The target is Sigma-70 region 2 from Streptococcus.

Target sequence: MSANRDDYYKKEYERIVNRFIWNISIYGSMSDCYDACYQEAVDEIEKLYEKAYGSEDITSGLRNWALNTIKRYYLMNKKKVSEWVS

Starting nanobody (VHH), numbered sequentially rather than by an antibody scheme: QWQLVESGGGLVQAGGSLRLSCTASGFTSPPYFMGWYRQTAGNEREWVAAIDKNGITKYADSVKGRFTISRDNAKNTVYLQMNSLKPEDTAVYYCAAIQMDYDEDFSIDRYWGQGTPVTVSS

This is the structural model for those sequences.
């Protein structure tokens, strides 16, 4: 068994956020991927929250952190989608 | 100020190998991702491989099993070992650095090297 359920949810929310960051960092300029990747991350976060019956105190904070984090990355970098510094 | 210096390109026969290197300098903090893109004439740059600061790697499907990316943090250098090369791998290969600022602005900034040509003859 993992150390506890809190570690499991923490790692899962971090995985979703990190995958989103990887995707927008690598593909960055592809508009369809940018918005689609954001929506997929939101959907995964909410689905993981729905699975957390009985652990809402811990997972509510993790959900809010994950949603806020991907939103900030999404909004900050949206207008940079087609630009690279050379 | 900042620089990405690539090396290791050249001419090689199909089935051969090459090792590309890229050294990053002049960045205020080590880039979070480093990686490789490639470009053929008349086409957009295509992602090939990336490695993050923790050593986690990802590859484009077209190169999985043939290419290996690695990182030497002491030298701020990333390598792309390209094995079993095919004529379809012919391109100009660009090192990329991707900076992430964890301070407060959540900015992702992407930087290119000048490119190193690779030609794979049949």
């Amino acid at each position: 068994m993992s150390a506890n359920r809190d570690d499991y949810y923490k790692k899962e929310y971090e995985r979703i956020v990190n995958r989103f960051i990887w995707n927008i960092s690598i593909y960055g300029s592809m508009s369809d991927c940018y918005d689609a990747c954001y929506q997929e991350a939101v959907d995964e976060i909410e689905k993981l929250y729905e699975k957390a019956y009985g652990s809402e105190d811990i997972t509510s904070g993790l959900r809010n952190w994950a949603l806020n984090t991907i939103k900030r990355y999404y909004l900050m970098n949206k207008k940079k989608v087609s630009e690279w510094v050379s | 100020q900042w620089q990405l210096v690539e090396s290791g390109g050249g001419l090689v026969q199909a089935g051969g190998s090459l090792r590309l290197s890229c050294t990053a300098s002049g960045f205020t903090s080590p880039p979070y991702f480093m990686g490789w893109y490639r470009q053929t004439a008349g086409n957009e740059r295509e992602w090939v491989a990336a490695i993050d600061k923790n050593g986690i790697t990802k590859y484009a499907d077209s190169v999985k099993g043939r290419f290996t990316i690695s990182r030497d943090n002491a030298k701020n250098t990333v390598y792309l070992q390209m094995n079993s090369l095919k004529p379809e791998d012919t391109a100009v290969y660009y090192c990329a650095a991707i900076q992430m600022d964890y301070d407060e602005d959540f900015s992702i900034d992407r930087y290119w090297g000048q490119g190193t040509p690779v030609t794979v003859s049949s």

All structures and outcomes here are computed predictions, and none has been checked by experiment.

The first step is Ile108→Phe, in the binder's CDR3. Ile108 nestles among target residues Ile24, Ser25, Tyr73 and Asn77, and its backbone hydrogen-bonds to Asn77. The interaction made by this variant is predicted to lose strength against the running best, here the starting design. No reliable binding geometry emerges, so the cause is uncertain, but a rigid aromatic ring may be too bulky for the space that isoleucine fills.

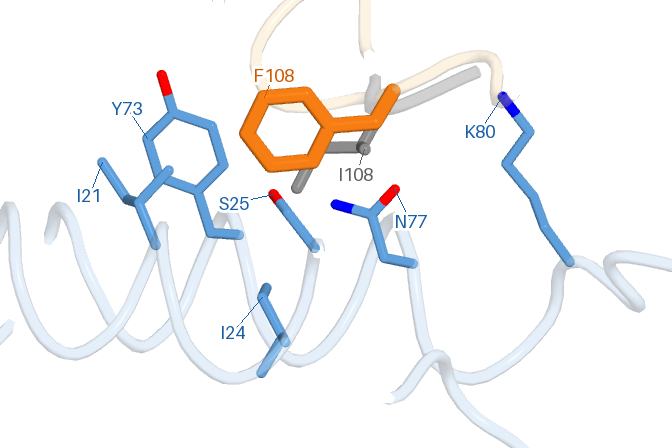
Ile108→Phe, with the old side chain in gray, the new one in orange, and target residues including Ile24, Ser25, Tyr73 and Asn77 in blue. Each close-up shows one of several predicted models, with close polar atoms joined by dashes; the description keeps to bonds found in a majority of the models.

Ile108→Asn replaces the same isoleucine with a small amide. The modelled complex holds together far less tightly than that of the running best. The variant cannot be placed with confidence; a polar group would probably give up its water on burial here without restoring the lost nonpolar packing.

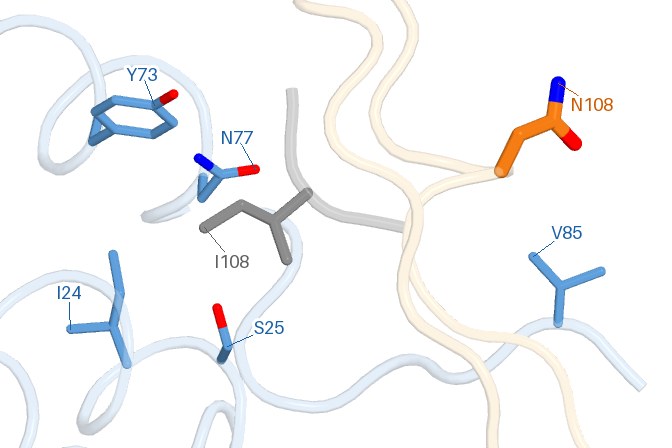
Ile108→Asn, overlaid on the earlier design's pose, with target Ile24, Ser25, Tyr73 and Asn77.

Ile108→Gln puts a longer amide where isoleucine meets target Ile24 and Tyr73. After this substitution, the predicted affinity is far lower. The new contacts are again uncertain, but the result suggests that extra reach does not compensate for polarity. Ile108 stays.

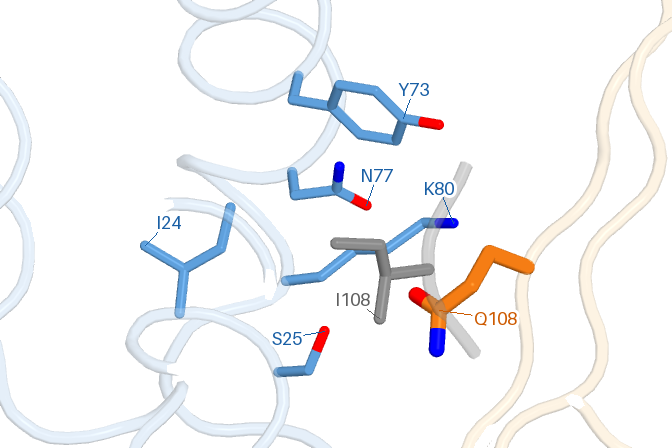
Ile108→Gln, superimposed on the earlier design's pose, with target Ile24, Ser25, Tyr73 and Asn77.

Tyr111→Asp changes a CDR3 residue that rests against target Val85. The variant behaves in the model as a compromised binder and is set aside. Its position on the target is unresolved, although a short, charged side chain is plausibly a poor replacement for a ring covering valine.

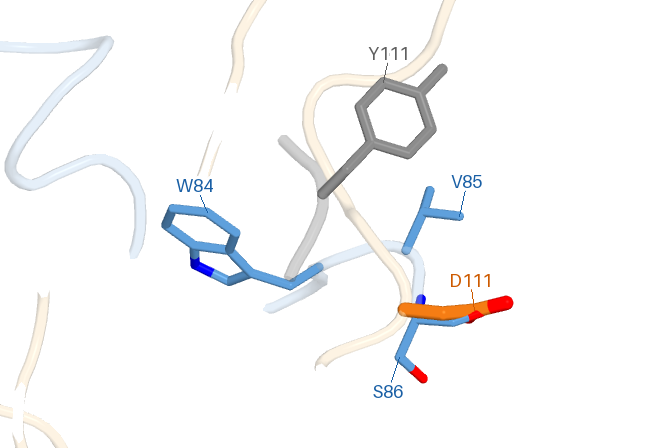
Tyr111→Asp, overlaid on the earlier design's pose, with target Trp84, Val85 and Ser86.

Phe106→Val shrinks a CDR3 residue that lies against target Arg72 and Tyr73 and hydrogen-bonds through its backbone to Asn77. Predicted binding stays about where it was, and Phe106 is retained. Valine preserves those contacts and also meets target Met76, which suggests that the aromatic ring is dispensable.

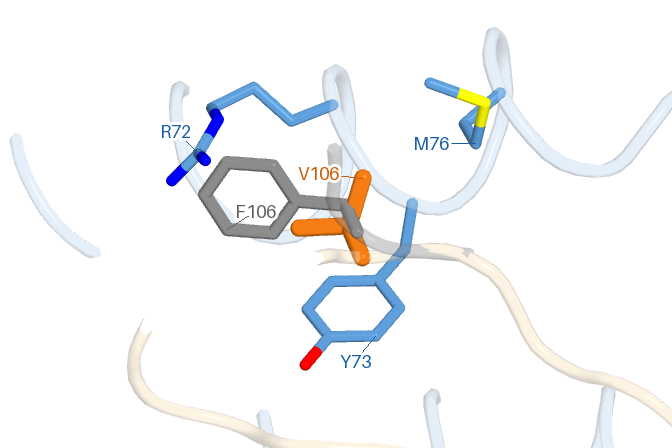
Phe106→Val beside target Arg72, Tyr73 and Met76.

Ile108→Lys introduces a positive charge where isoleucine contacts target Ile24, Ser25, Tyr73 and Asn77. The computed interaction loses a great deal of strength against the running best. There is no dependable pose to inspect, but the cost of burying a charge is a likely reason, in keeping with the amide results.

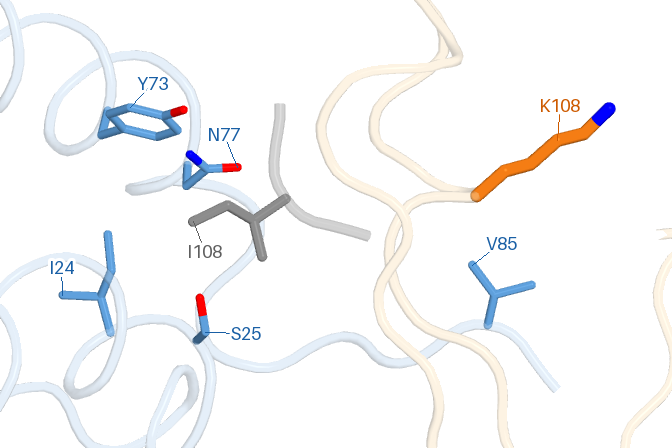
Ile108→Lys, superimposed on the earlier design's pose, with target Ile24, Ser25, Tyr73 and Asn77.

Phe106→Met exchanges the ring beside target Arg72 and Tyr73 for a flexible chain. The complex is predicted to be less tight than that of the running best, which remains the starting design. The variant's contacts cannot be assigned. Since valine is tolerated, loss of the ring is an insufficient explanation; methionine's flexibility may be the liability.

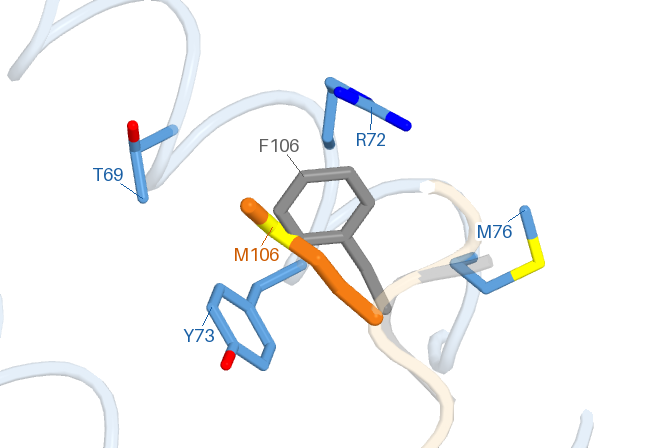
Phe106→Met with target Thr69, Arg72, Tyr73 and Met76.

Phe106→Thr replaces that same ring with a small, branched side chain bearing a hydroxyl. After this substitution, the expected affinity is about the same, and Phe106 stays. Threonine keeps the packing with target Arg72 and Tyr73 and the backbone bond to Asn77, and adds a hydrogen bond to the Arg72 backbone. A compact, branched shape seems sufficient here, even with some polarity.

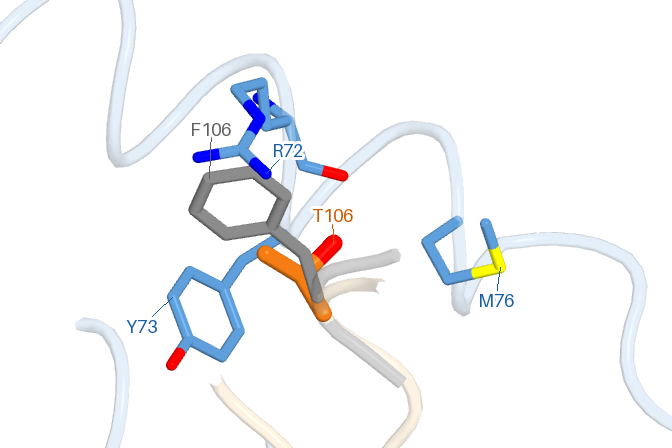
Phe106→Thr beside target Arg72, Tyr73 and Met76.

Tyr102→Arg alters a CDR3 residue that only grazes target Tyr73. The variant behaves as an improved binder in the prediction and becomes the running best. Arginine lightly brushes target Asn18, Ile21 and Tyr73, while binder Tyr37 gains contact with target Met30 and binder Arg110 with target Ser25. Its long polar side chain may suit the surface near Asn18, though such light contacts do not fully explain the gain.

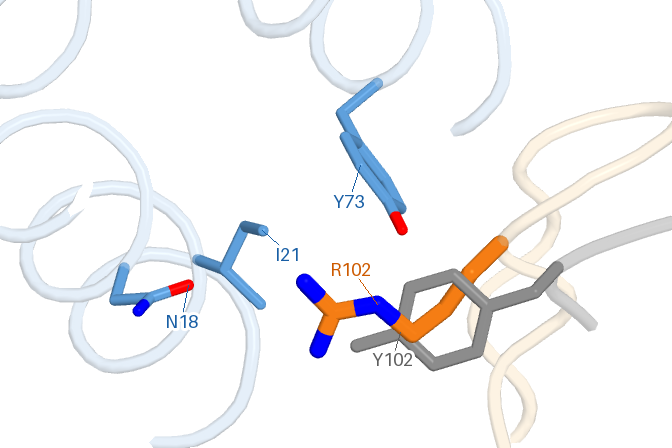
Tyr102→Arg with target Asn18, Ile21 and Tyr73.

Phe33→Ile, in CDR1, replaces a ring lying against target Trp22 and Ser25. Modelled binding gets better, and Ile33 is carried forward with Arg102. Isoleucine keeps only the Trp22 contact, but binder Asp52 now hydrogen-bonds to that tryptophan. Binder Trp2 and Ala96 also gain contact with target Val85 and Trp84, respectively. The smaller side chain may let Trp22 settle more favorably against the nanobody.

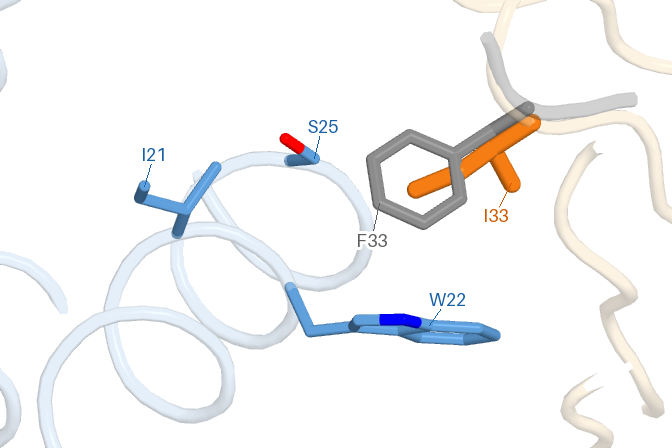
Phe33→Ile with target Ile21, Trp22 and Ser25.

Met100→Ile changes a CDR3 residue that leans on target Ile21. The predicted interaction gains strength over the running best, so Ile100 joins Ile33 and Arg102. Isoleucine contacts both Ile21 and Tyr73 of the target, although binder Tyr37 loses its packing with target Met30 and Trp84, and binder Ala96 parts from Trp84. A stiffer hydrophobic side chain bridging the target's helices probably outweighs those losses.

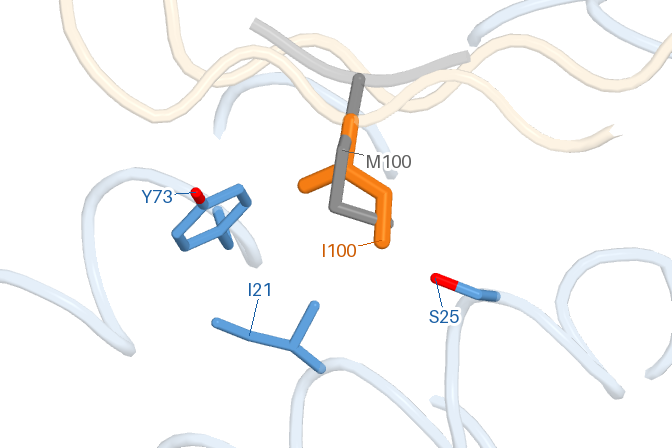
Met100→Ile with target Ile21, Ser25 and Tyr73.

Arg110→Leu removes a CDR3 charge that, in the running best, only skims target Ser25 through Gly28, Ser82, Glu83 and Val85. The complex is expected to be less tight, and Arg110 is kept. Leucine and binder Ile108 both come against target Trp84, and binder Trp112 hydrogen-bonds to its backbone. However, binder Trp2 loses target Val85 and Ser86, and binder Tyr111 loses Val85. This shifted grip on the target's C-terminal tail appears to be an unfavorable trade.

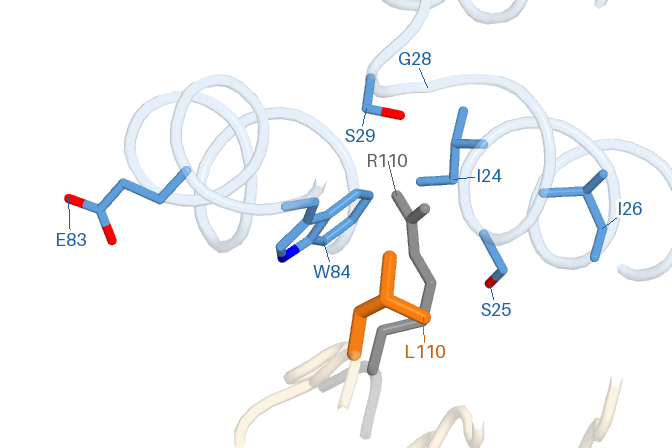
Arg110→Leu with target residues including Ser25, Ile26, Gly28, Glu83 and Trp84.

Ile98→Thr places a smaller, more polar residue at a CDR3 position that presses on target Ser25. After this substitution, the computed affinity is lower, and Ile98 stays. Threonine scarcely reaches Ser25, binder Ile108 loses that contact, and binder Trp2 separates from target Val85 and Ser86. Binder Ile108 and Arg110 gain contact with target Trp84, apparently too little to offset the looser fit.

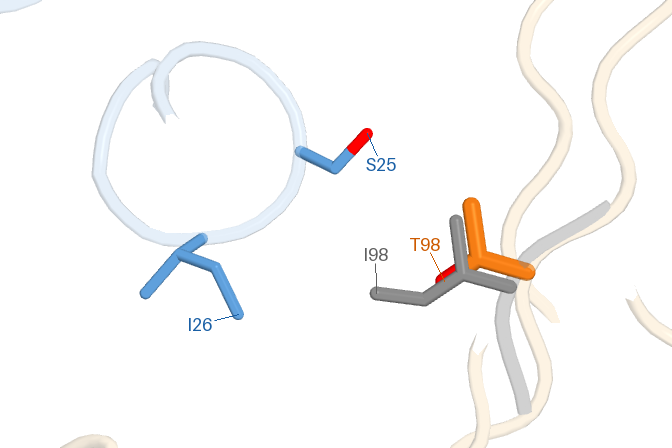
Ile98→Thr beside target Ser25 and Ile26.

Asp105→Ser neutralizes a CDR3 residue in marginal contact with target Met76. The variant is modelled as roughly equivalent to the running best and is not adopted. Serine is similarly peripheral, while binder Tyr37 gains contact with target Trp84 and the backbone of binder Asp101 loses its hydrogen bond to target Tyr73. The charge at position 105 seems to matter little.

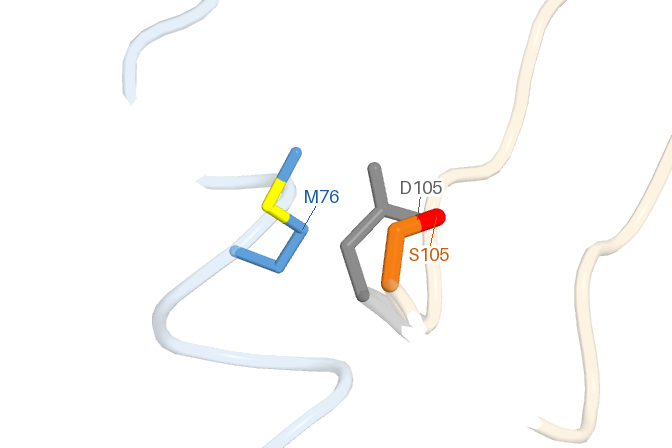
Asp105→Ser beside target Met76.

Asp52→Met changes a CDR2 residue that both rests against and hydrogen-bonds to target Trp22. Predicted binding stays about where it was, so Asp52 remains. Methionine keeps the packing without the hydrogen bond, and binder Arg110 gains contact with target Trp84. Nonpolar contact may compensate for the missing bond.

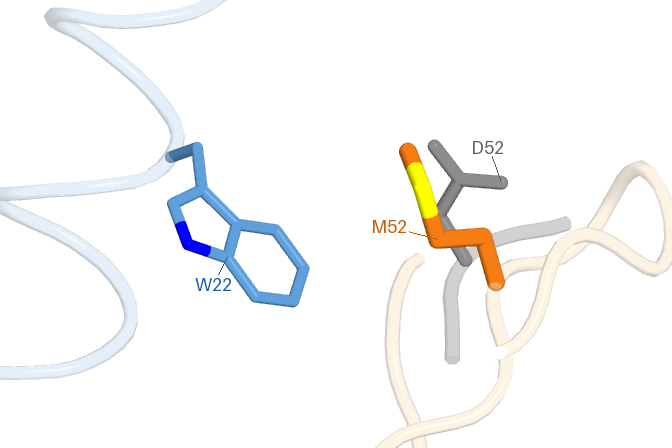
Asp52→Met beside target Trp22.

Arg102→Leu replaces the CDR3 arginine, which in the running best now hydrogen-bonds to target Asn18. The interaction made by this variant is predicted to lose strength, and Arg102 is retained. Leucine merely grazes target Tyr73, although binder Tyr37 gains contact with target Trp84 and binder Arg110 bonds to the backbone of target Ile24. Both leucine and tyrosine fare worse than arginine here, which suggests that reaching Asn18 with a hydrogen-bonding group is useful.

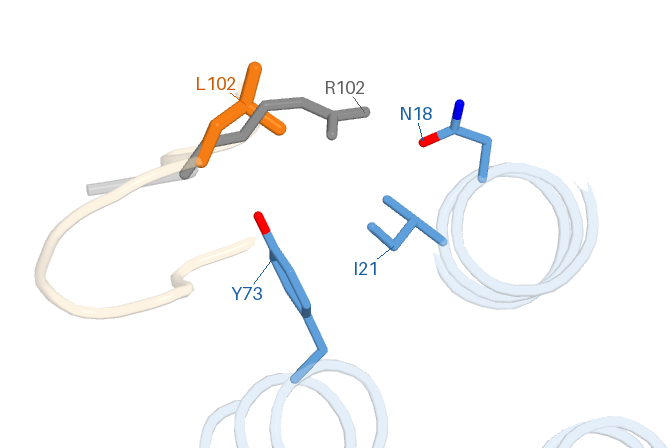
Arg102→Leu with target Asn18, Ile21 and Tyr73.

The best design overall is Phe33→Ile + Met100→Ile + Tyr102→Arg. It is predicted to bind far better than the starting design, and its interface is modelled with confidence.

Final sequence: QWQLVESGGGLVQAGGSLRLSCTASGFTSPPYIMGWYRQTAGNEREWVAAIDKNGITKYADSVKGRFTISRDNAKNTVYLQMNSLKPEDTAVYYCAAIQIDRDEDFSIDRYWGQGTPVTVSS

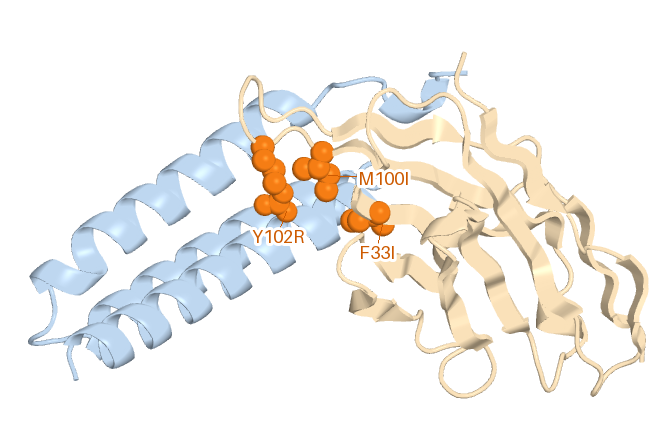
The whole final complex, with the target in pale blue, the binder in pale orange, and side chains that differ from the start as orange spheres.

The predictions favor a binder that sets branched aliphatic side chains against the target's helices. Binder Ile108 is the most sensitive position tested, fitting among target Ile24, Ser25, Tyr73 and Asn77. Isoleucine is also preferred over threonine at 98, against target Ser25, and over methionine at 100, where it spans target Ile21 and Tyr73. Beside target Trp22, isoleucine is favored over phenylalanine at binder position 33, while 52 accepts aspartate or methionine. Position 102 favors arginine, which can reach target Asn18. There is more latitude at 105, where serine matches aspartate, and at 106, where valine or threonine can stand in for phenylalanine.

The final model also has a salt bridge from binder Asp109 to target Lys80, and framework residues Tyr37 and Trp47 engaging the target around Ile26, although these positions are not varied. The predictions argue against an amide, a lysine or a bulky ring at 108, methionine at 106, and leucine at 102. They likewise disfavor leucine at 110 and aspartate at 111, probably because these disturb the packing of binder Trp2 or Tyr111 against the target's tail at Val85.